Designing a minibinder against a Methanogenium DUF2513 domain-containing protein

Target sequence: MKRDMDLIRKILLNIDACEHNDAISGMQIDRYSHQEIAYHVMLLNEAGIIKAKIVCDEGSKIPQEYVIYSITREGYAFLDAFADERLWKKATKVIGDIGDAPIHLVIPLFMELIKAHVI

Starting binder: MEEISREEAHRRARELDPLSGEIFALVAEGLARRFPVYRFFYDGERGMVQMEITHPEANIYLTLQDGELSISVRQV

Folding the sequences together gives this model.
């Protein structure tokens, strides 16, 4: 399953839009399947951007369900950085094709690029 | 391509392109605070300055060439 940085952004925006105190499962994002969303929630959790529980079927490492509790401090820093869509688009042009690079390496690249262009 | 110091990389980047070189320096400084293992390189024939970050899972390259800044990631 391919990593999609636009989906990463959309997931974080969806979590931030929700009321506090309720755990999130089963979010719906246009043009993305439940499995695609669950996979990216797992990636965000592994990268320390959110706090979530990932549920896999017995013997599977592919996520089927998730429960999102919160966005972390680093997660909010990332959200604040890409609030300007123009800067997001610029950063994606500089980074180009990142293939299957681990998300915890990619997020700092976006953050530093956006910071440099704001300043 | 020759390995150079951070200070020389910043100077070379600004010489190659004043605006993009300043952005290169800002991004490189930020990445250096996040990633502990890195080196800088200069290639005078290609007019290129590059920061190479070494990580067990992937190498990251910040490159300034022909007035353009780019980042590439190469899984190991």
């Amino acid at each position: 399953m391919k990593r999609d940085m636009d989906l990463i952004r959309k997931i974080l925006l969806n979590i931030d839009a929700c009321e506090h105190n309720d755990a999130i499962s089963g979010m719906q994002i246009d043009r993305y399947s439940h499995q695609e969303i669950a996979y990216h929630v797992m990636l965000l959790n592994e990268a320390g951007i959110i706090k979530a529980k990932i549920v896999c079927d017995e013997g599977s490492k592919i996520p089927q369900e998730y429960v999102i509790y919160s966005i972390t401090r680093e997660g909010y820093a990332f959200l604040d950085a890409f609030a300007d869509e123009r800067l997001w688009k610029k950063a994606t042009k500089v980074i180009g094709d990142i293939g299957d690079a681990p998300i915890h390496l990619v997020i700092p690249l976006f953050m530093e690029l956006i910071k440099a262009h704001v300043i | 391509m020759e390995e150079i110091s951070r200070e020389e990389a910043h100077r070379r980047a600004r010489e190659l392109d004043p605006l993009s070189g300043e952005i290169f320096a800002l991004v490189a400084e930020g990445l250096a605070r996040r990633f502990p293992v890195y080196r800088f390189f200069y290639d005078g024939e290609r007019g290129m300055v590059q920061m190479e970050i070494t990580h067990p899972e992937a190498n990251i390259y910040l490159t300034l060439q022909d007035g353009e800044l780019s980042i590439s990631v190469r899984q190991v």

The site is a largely helical, hydrophobic stretch of the target running from V94 to V118, with a loop carrying I98, D100, A101 and P102. The binder meets it with helix 2, strands 2 to 4 and nearby loops. Every change is made in the 76-residue binder, and any residue numbered above 76 belongs to the target.

All structures and binding outcomes here are computed, and none has been confirmed by measurement. Each design is compared with the current lead, initially the starting binder.

Imagine a design that differs from the current lead only by L31T+R34G. How would its affinity compare? Prediction: much lower. On helix 2, L31 packs against target L109 and E112, while R34 lies against P108 and M111 and forms a salt bridge with E112. The changed binder has no reliable modelled placement. Threonine offers less hydrophobic surface, and glycine removes the charge and can loosen a helix, so either could be responsible.

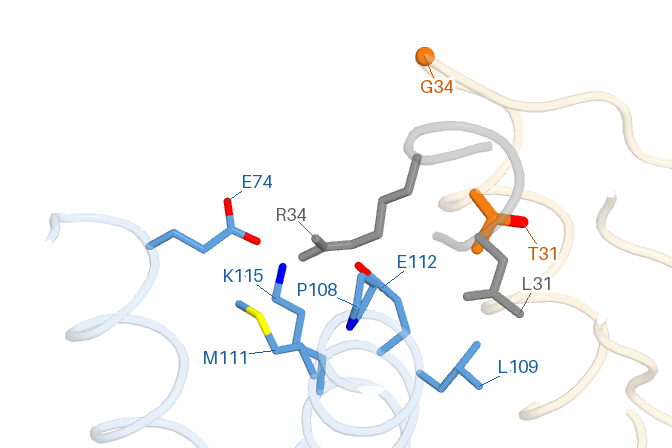
L31T+R34G overlaid on the lead's pose near target P108, L109 and E112, with old side chains gray, new ones orange and target residues blue. Only one of the repeated predictions is pictured each time, with dashes for its possible hydrogen bonds; a bond that most other predictions lack is treated as absent in the text.

If L26A+L69P+S70A were made, would binding suffer? Prediction: no, it holds steady. L26 on helix 2 only grazes target A116, and alanine settles against it. On strand 4, L69 and S70 brush V94, as do their replacements, though proline loses a light touch on L113. Binder I71 adds a backbone hydrogen bond to G96. These positions seem peripheral, but the lead stays as it is.

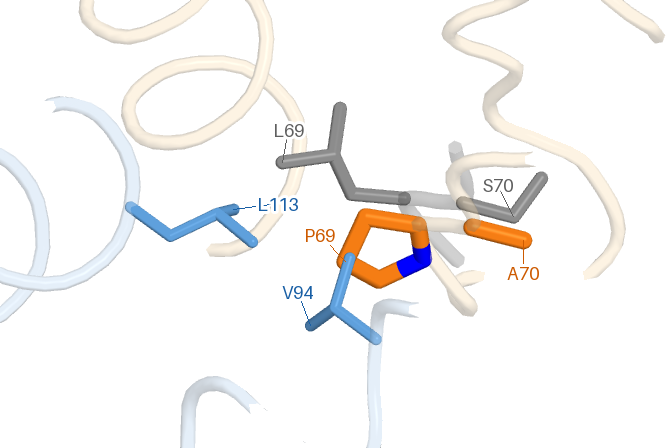
L69P+S70A with target V94 and L113.

Is L31K+H55D bad news for binding? Prediction: yes, it suffers badly. L31 covers target L109, and H55 on strand 2 rests on L105. With both changed, no dependable complex emerges. Charged groups are costly to bury against leucines, a plausible explanation that does not single out either change.

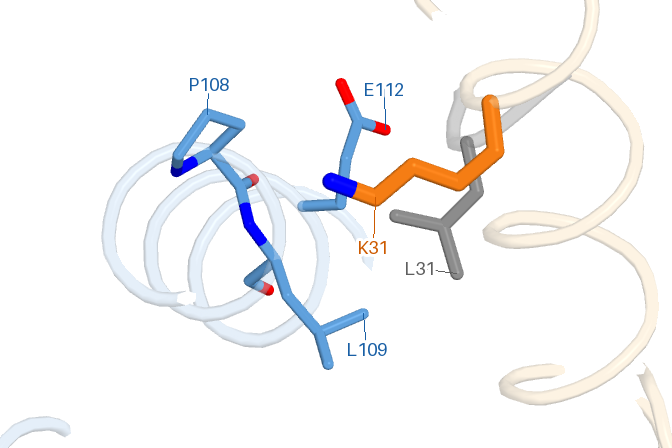
L31K with target P108, L109 and E112.

Does V27F sacrifice binding strength? Prediction: yes, strength drops. V27 on helix 2 packs against target L113, and phenylalanine extends that to E112, A116 and V118. However, binder L31 comes away from L109, and F35 from L105 and P108. The ring may be too bulky, gaining local contact while disturbing the neighboring packing.

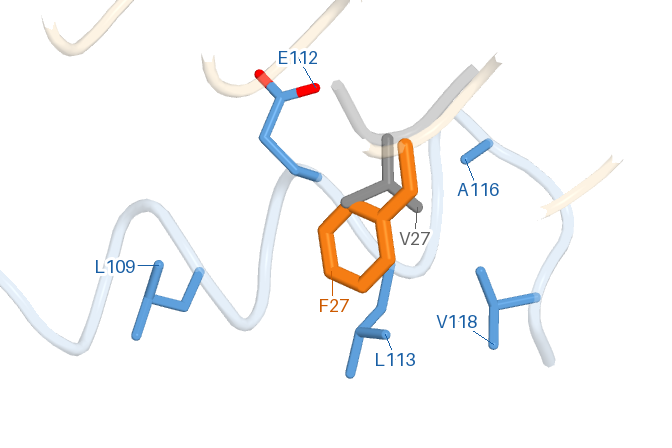
V27F with target E112, L113, A116 and V118.

What is the likely effect of A58F+I60L? Prediction: a large loss in binding. Both positions are on strand 3, where A58 skims target L105 and I60 packs against L109. The new design finds no convincing position on the target. Phenylalanine may crowd the interface, or leucine may fit less well than the strand-favoring isoleucine.

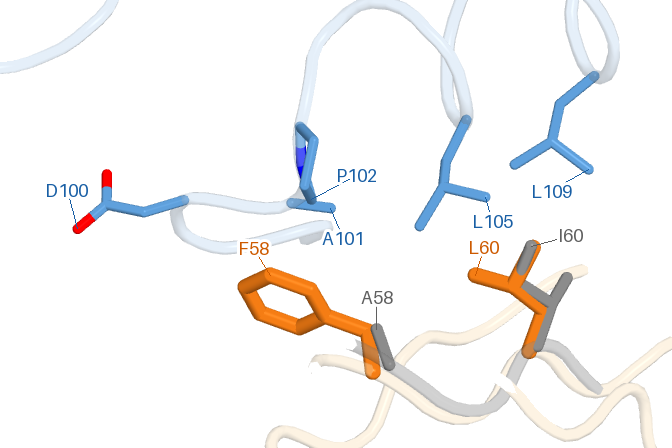
A58F+I60L with target P102, L105 and L109.

Suppose only S70L separates a design from the current lead. How would its affinity compare? Prediction: roughly unchanged. Leucine on strand 4 brushes target V94 just as serine does, so its extra hydrophobic surface appears to go unused. Binder I23 picks up H117 and I71 hydrogen-bonds to the G96 backbone, without evident benefit. The change is not kept.

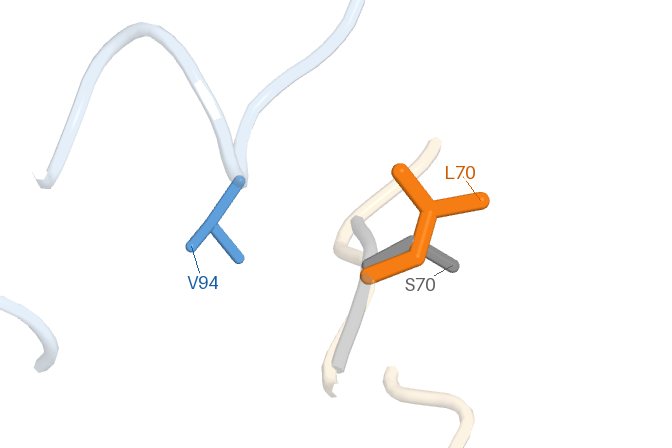
S70L with target V94.

Would binding suffer with R34G+I71R+Q75R? Prediction: yes, severely. R34 supplies the salt bridge to target E112. On strand 4, I71 pairs its backbone with V94 and packs against I95, L109 and L113, while Q75 hydrogen-bonds to the D100 backbone. No trustworthy arrangement is found after the changes. Losing the salt bridge and pushing arginine into a hydrophobic patch are both reasonable suspects.

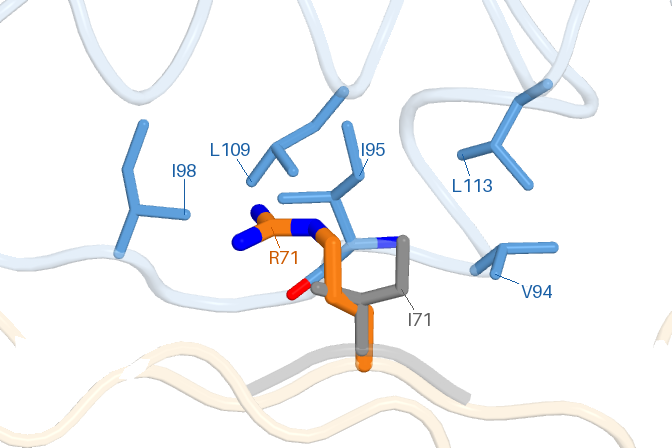
I71R overlaid on the lead's pose, with target V94, I95, L109 and L113.

Does E57S+A58E+S70M spell trouble for binding? Prediction: yes, a steep decline. Loop residue E57 rests on target P102 and hydrogen-bonds to H104, whereas the shorter serine keeps no stable contact. E58 presses a charge against L105, and M70 only skims K93, V94 and G96. Binder I71 gains a backbone bond to G96, but Q75 loses its bond to D100. The lost polar contacts and the awkward charge may all contribute.

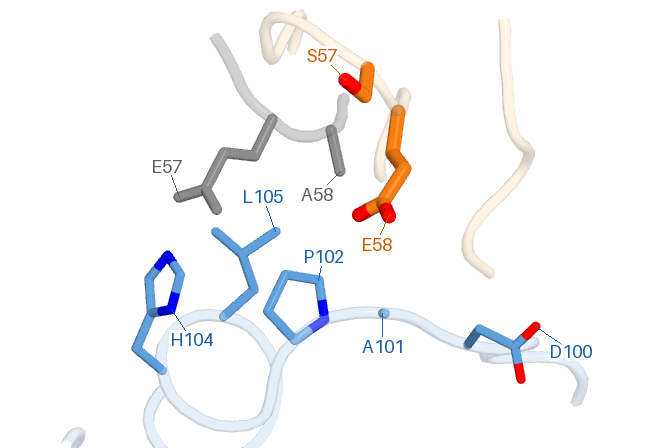
E57S+A58E with target P102, H104 and L105.

Does R33L+F35L+E57G cost binding strength? Prediction: yes, a great deal. R33 on helix 2 hardly reaches target E112, but loop residue F35 covers L105 and P108, and E57 bonds to H104. The resulting binder cannot be placed with confidence. Giving up both the aromatic ring and the hydrogen bond could explain this, though their shares are unknown.

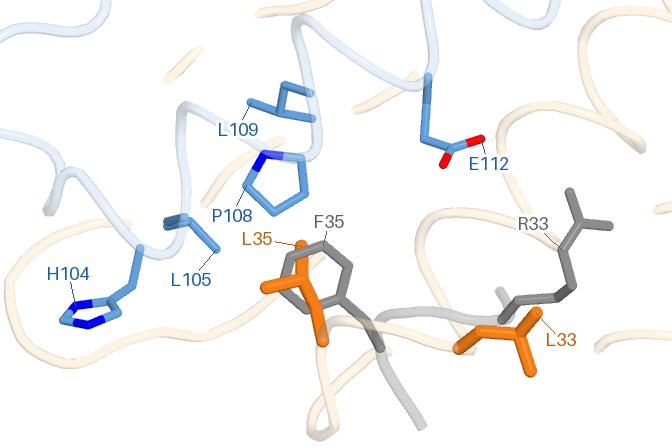
R33L+F35L with target L105, P108 and E112.

What is I60K likely to do? Prediction: weaken binding sharply. I60 on strand 3 packs against target L109, and with lysine there the model finds no reliable complex. This change comes alone, so the loss belongs to it. The likely reason is that a flexible, charged side chain cannot replace a compact hydrophobic one against leucine.

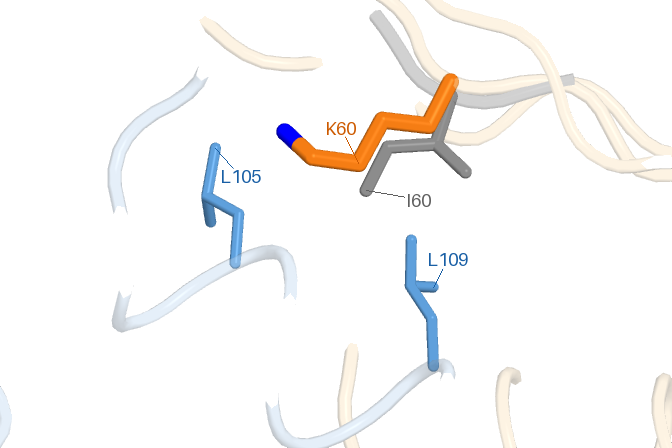
I60K overlaid on the lead's pose, with target L105 and L109.

Picture the current lead with H55S+E57T+I71L. How would its affinity compare? Prediction: far lower. In the lead, H55 rests on target L105, E57 engages P102 and H104, and I71 joins strand 4 to V94 and the hydrophobic patch beside it. The new contacts are too uncertain to read. Serine and threonine may be too short to reach their partners, but this design alone cannot apportion the loss.

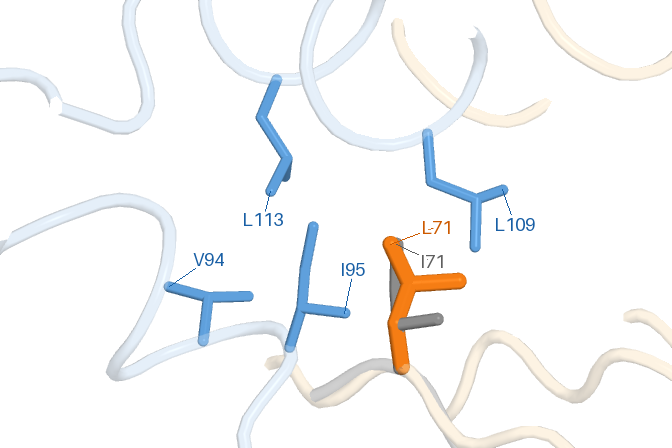
I71L with target V94, I95, L109 and L113.

If I71L were made alone, would binding suffer? Prediction: no, it improves. Leucine keeps the backbone bond to target V94 and the packing on L109 and L113, while letting go of I95. Binder F35 gains L109 and loses P108, and L31 leaves L109. These trades do not clearly explain the gain, although leucine's different branching may fit better. The result points to H55S, E57T or both as the problem in the previous design. I71L is carried forward as the current lead.

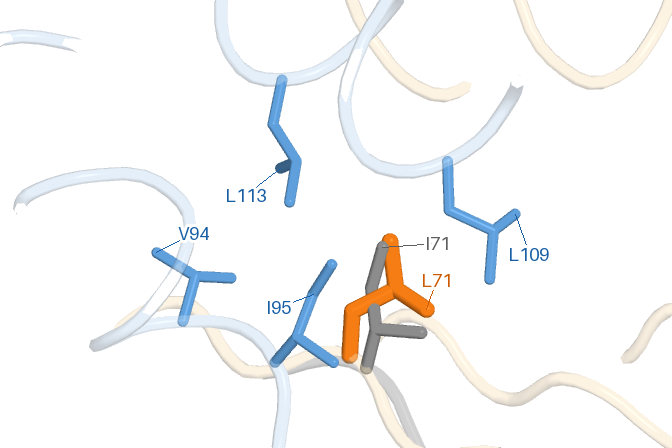
I71L with target V94, I95, L109 and L113.

Is V27I+L71I bad for binding? Prediction: no, it is neutral. Isoleucine at 27 trades target L113 for A116 and V118. Isoleucine at 71 keeps the backbone bond and L113, and packs on V94 and I95 in place of L109. Binder F35 also loses L109, and L69 loses V94. Gains and losses may cancel, and the lead is unchanged.

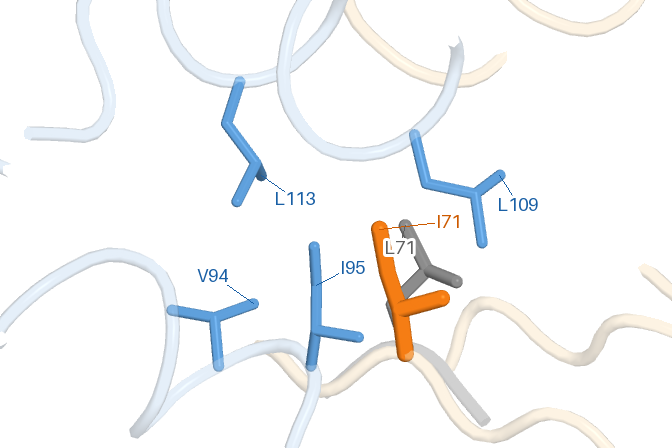
L71I with target V94, I95, L109 and L113.

Does H55N+V73L give up binding strength? Prediction: yes, by a wide margin. Asparagine still touches target L105, and leucine on strand 4 adds I98 and L109 to valine's contact with A101. Elsewhere, binder I23, F35 and L71 gain V118, P108 and I95, respectively, while V27 loses L113, F35 loses L109 and L69 loses V94. This reshuffling does not readily account for so large a drop.

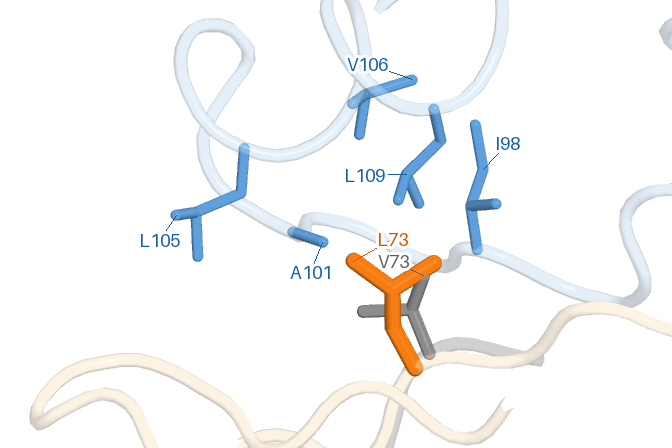
V73L with target I98, A101 and L109.

What is the likely effect of V27L+Q75A? Prediction: a gain in binding. Leucine keeps valine's contact with target L113 and adds E112 and A116. Alanine stays against D100 but gives up A101. Binder I23 gains V118, L71 trades L113 for I95, and L69 leaves V94. Leucine may fill the space without phenylalanine's bulk, though Q75A could share the credit. Both changes enter the current lead.

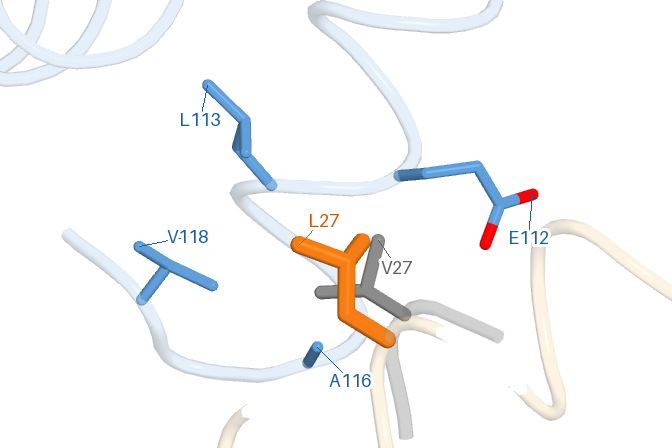
V27L with target E112, L113, A116 and V118.

Imagine adding only S70T to the current lead. How would affinity compare? Prediction: about the same. Threonine generally suits a strand, but like serine it only grazes target V94. The side chain at 70 seems to matter little to the interface, and the lead stays unchanged.

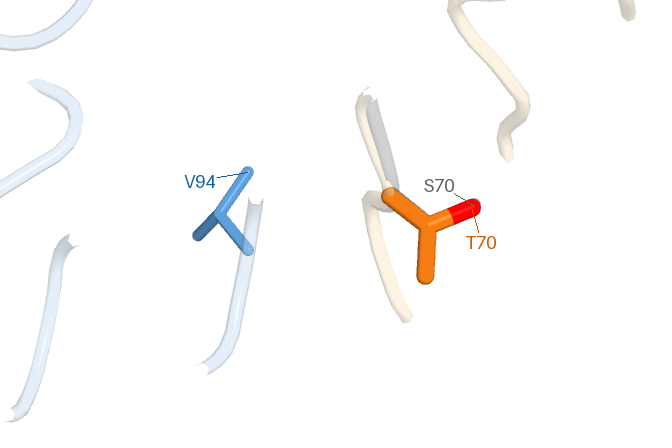
S70T with target V94.

If I23Q+L26K+S70T were made, would binding suffer? Prediction: no, it strengthens. On helix 2, glutamine keeps isoleucine's contact with target V118, and lysine packs against A116, which leucine only grazes. T70 still brushes V94, and binder L69 gains V118. Since S70T alone is neutral, the gain probably comes from one or both helix changes. Their long side chains may pack at the interface edge while leaving polar tips in water. All three changes join the current lead.

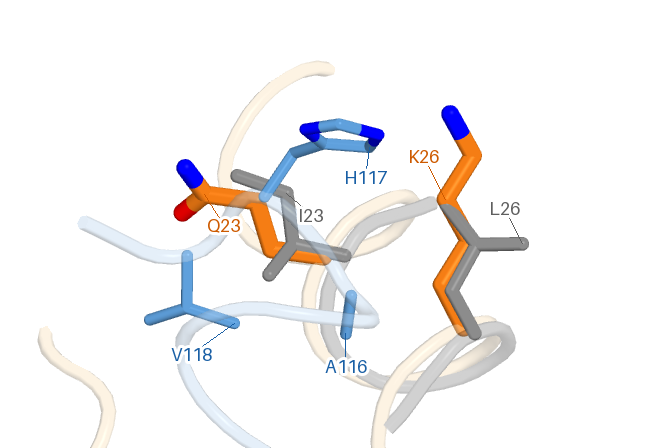
I23Q+L26K with target A116, H117 and V118.

Is L71I bad news for binding in this lead? Prediction: no, it makes little difference. Isoleucine keeps the backbone bond to target V94 and the contact with I95, and packs on V94 instead of L109. Leucine's earlier predicted advantage therefore seems to depend on its surroundings. The lead keeps L71.

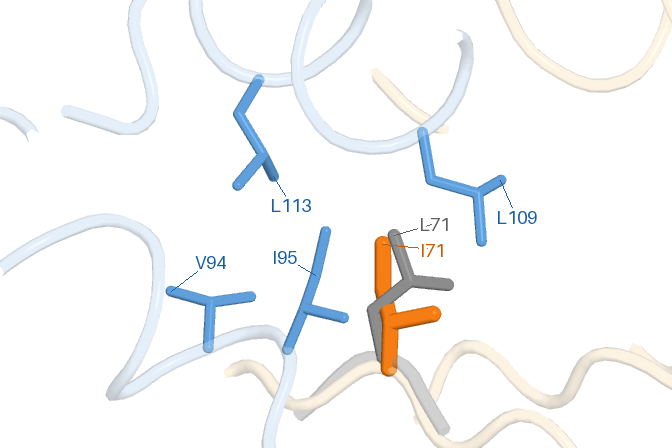
L71I with target V94, I95, L109 and L113.

The best design overall is I23Q+L26K+V27L+S70T+I71L+Q75A. It is predicted to bind far better than the starting binder, with a confidently modelled interface.

Final binder: MEEISREEAHRRARELDPLSGEQFAKLAEGLARRFPVYRFFYDGERGMVQMEITHPEANIYLTLQDGELTLSVRAV

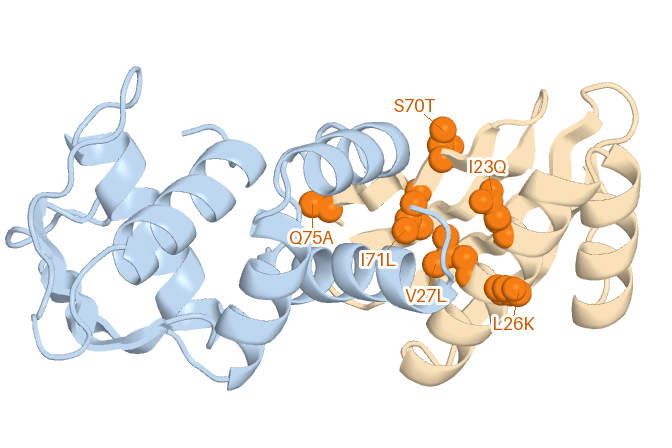
The final complex, with the target pale blue, the binder pale orange and side chains that differ from the start as orange spheres.

For this target, the predictions favor hydrophobic cover over L105, L109 and L113, bordered by polar contacts. Binder F35, I60 and L71 meet at target L109, and position 71 also pairs its backbone with V94. Isoleucine works at 60, and leucine or isoleucine at 71. At 27, a medium-sized aliphatic side chain is favored, with the best design using leucine against L113 and A116.

The predictions also favor keeping R34 for its salt bridge to target E112, E57 for its hydrogen bond to H104, L31 against E112, H55 against L105, and small residues at 58 and 73. That evidence is less direct, because these positions change only in combinations. At the edges, glutamine at 23 and lysine at 26 suit target V118 and A116, alanine suffices at 75, and position 70 tolerates several side chains.

They argue against lysine at 60 and phenylalanine at 27 and, more tentatively, against charges at 31, 55, 58 or 71 and shorter side chains at 34, 35, 55 or 57. Extra contacts at one position are no assurance of better predicted binding, especially when they displace the packing next door.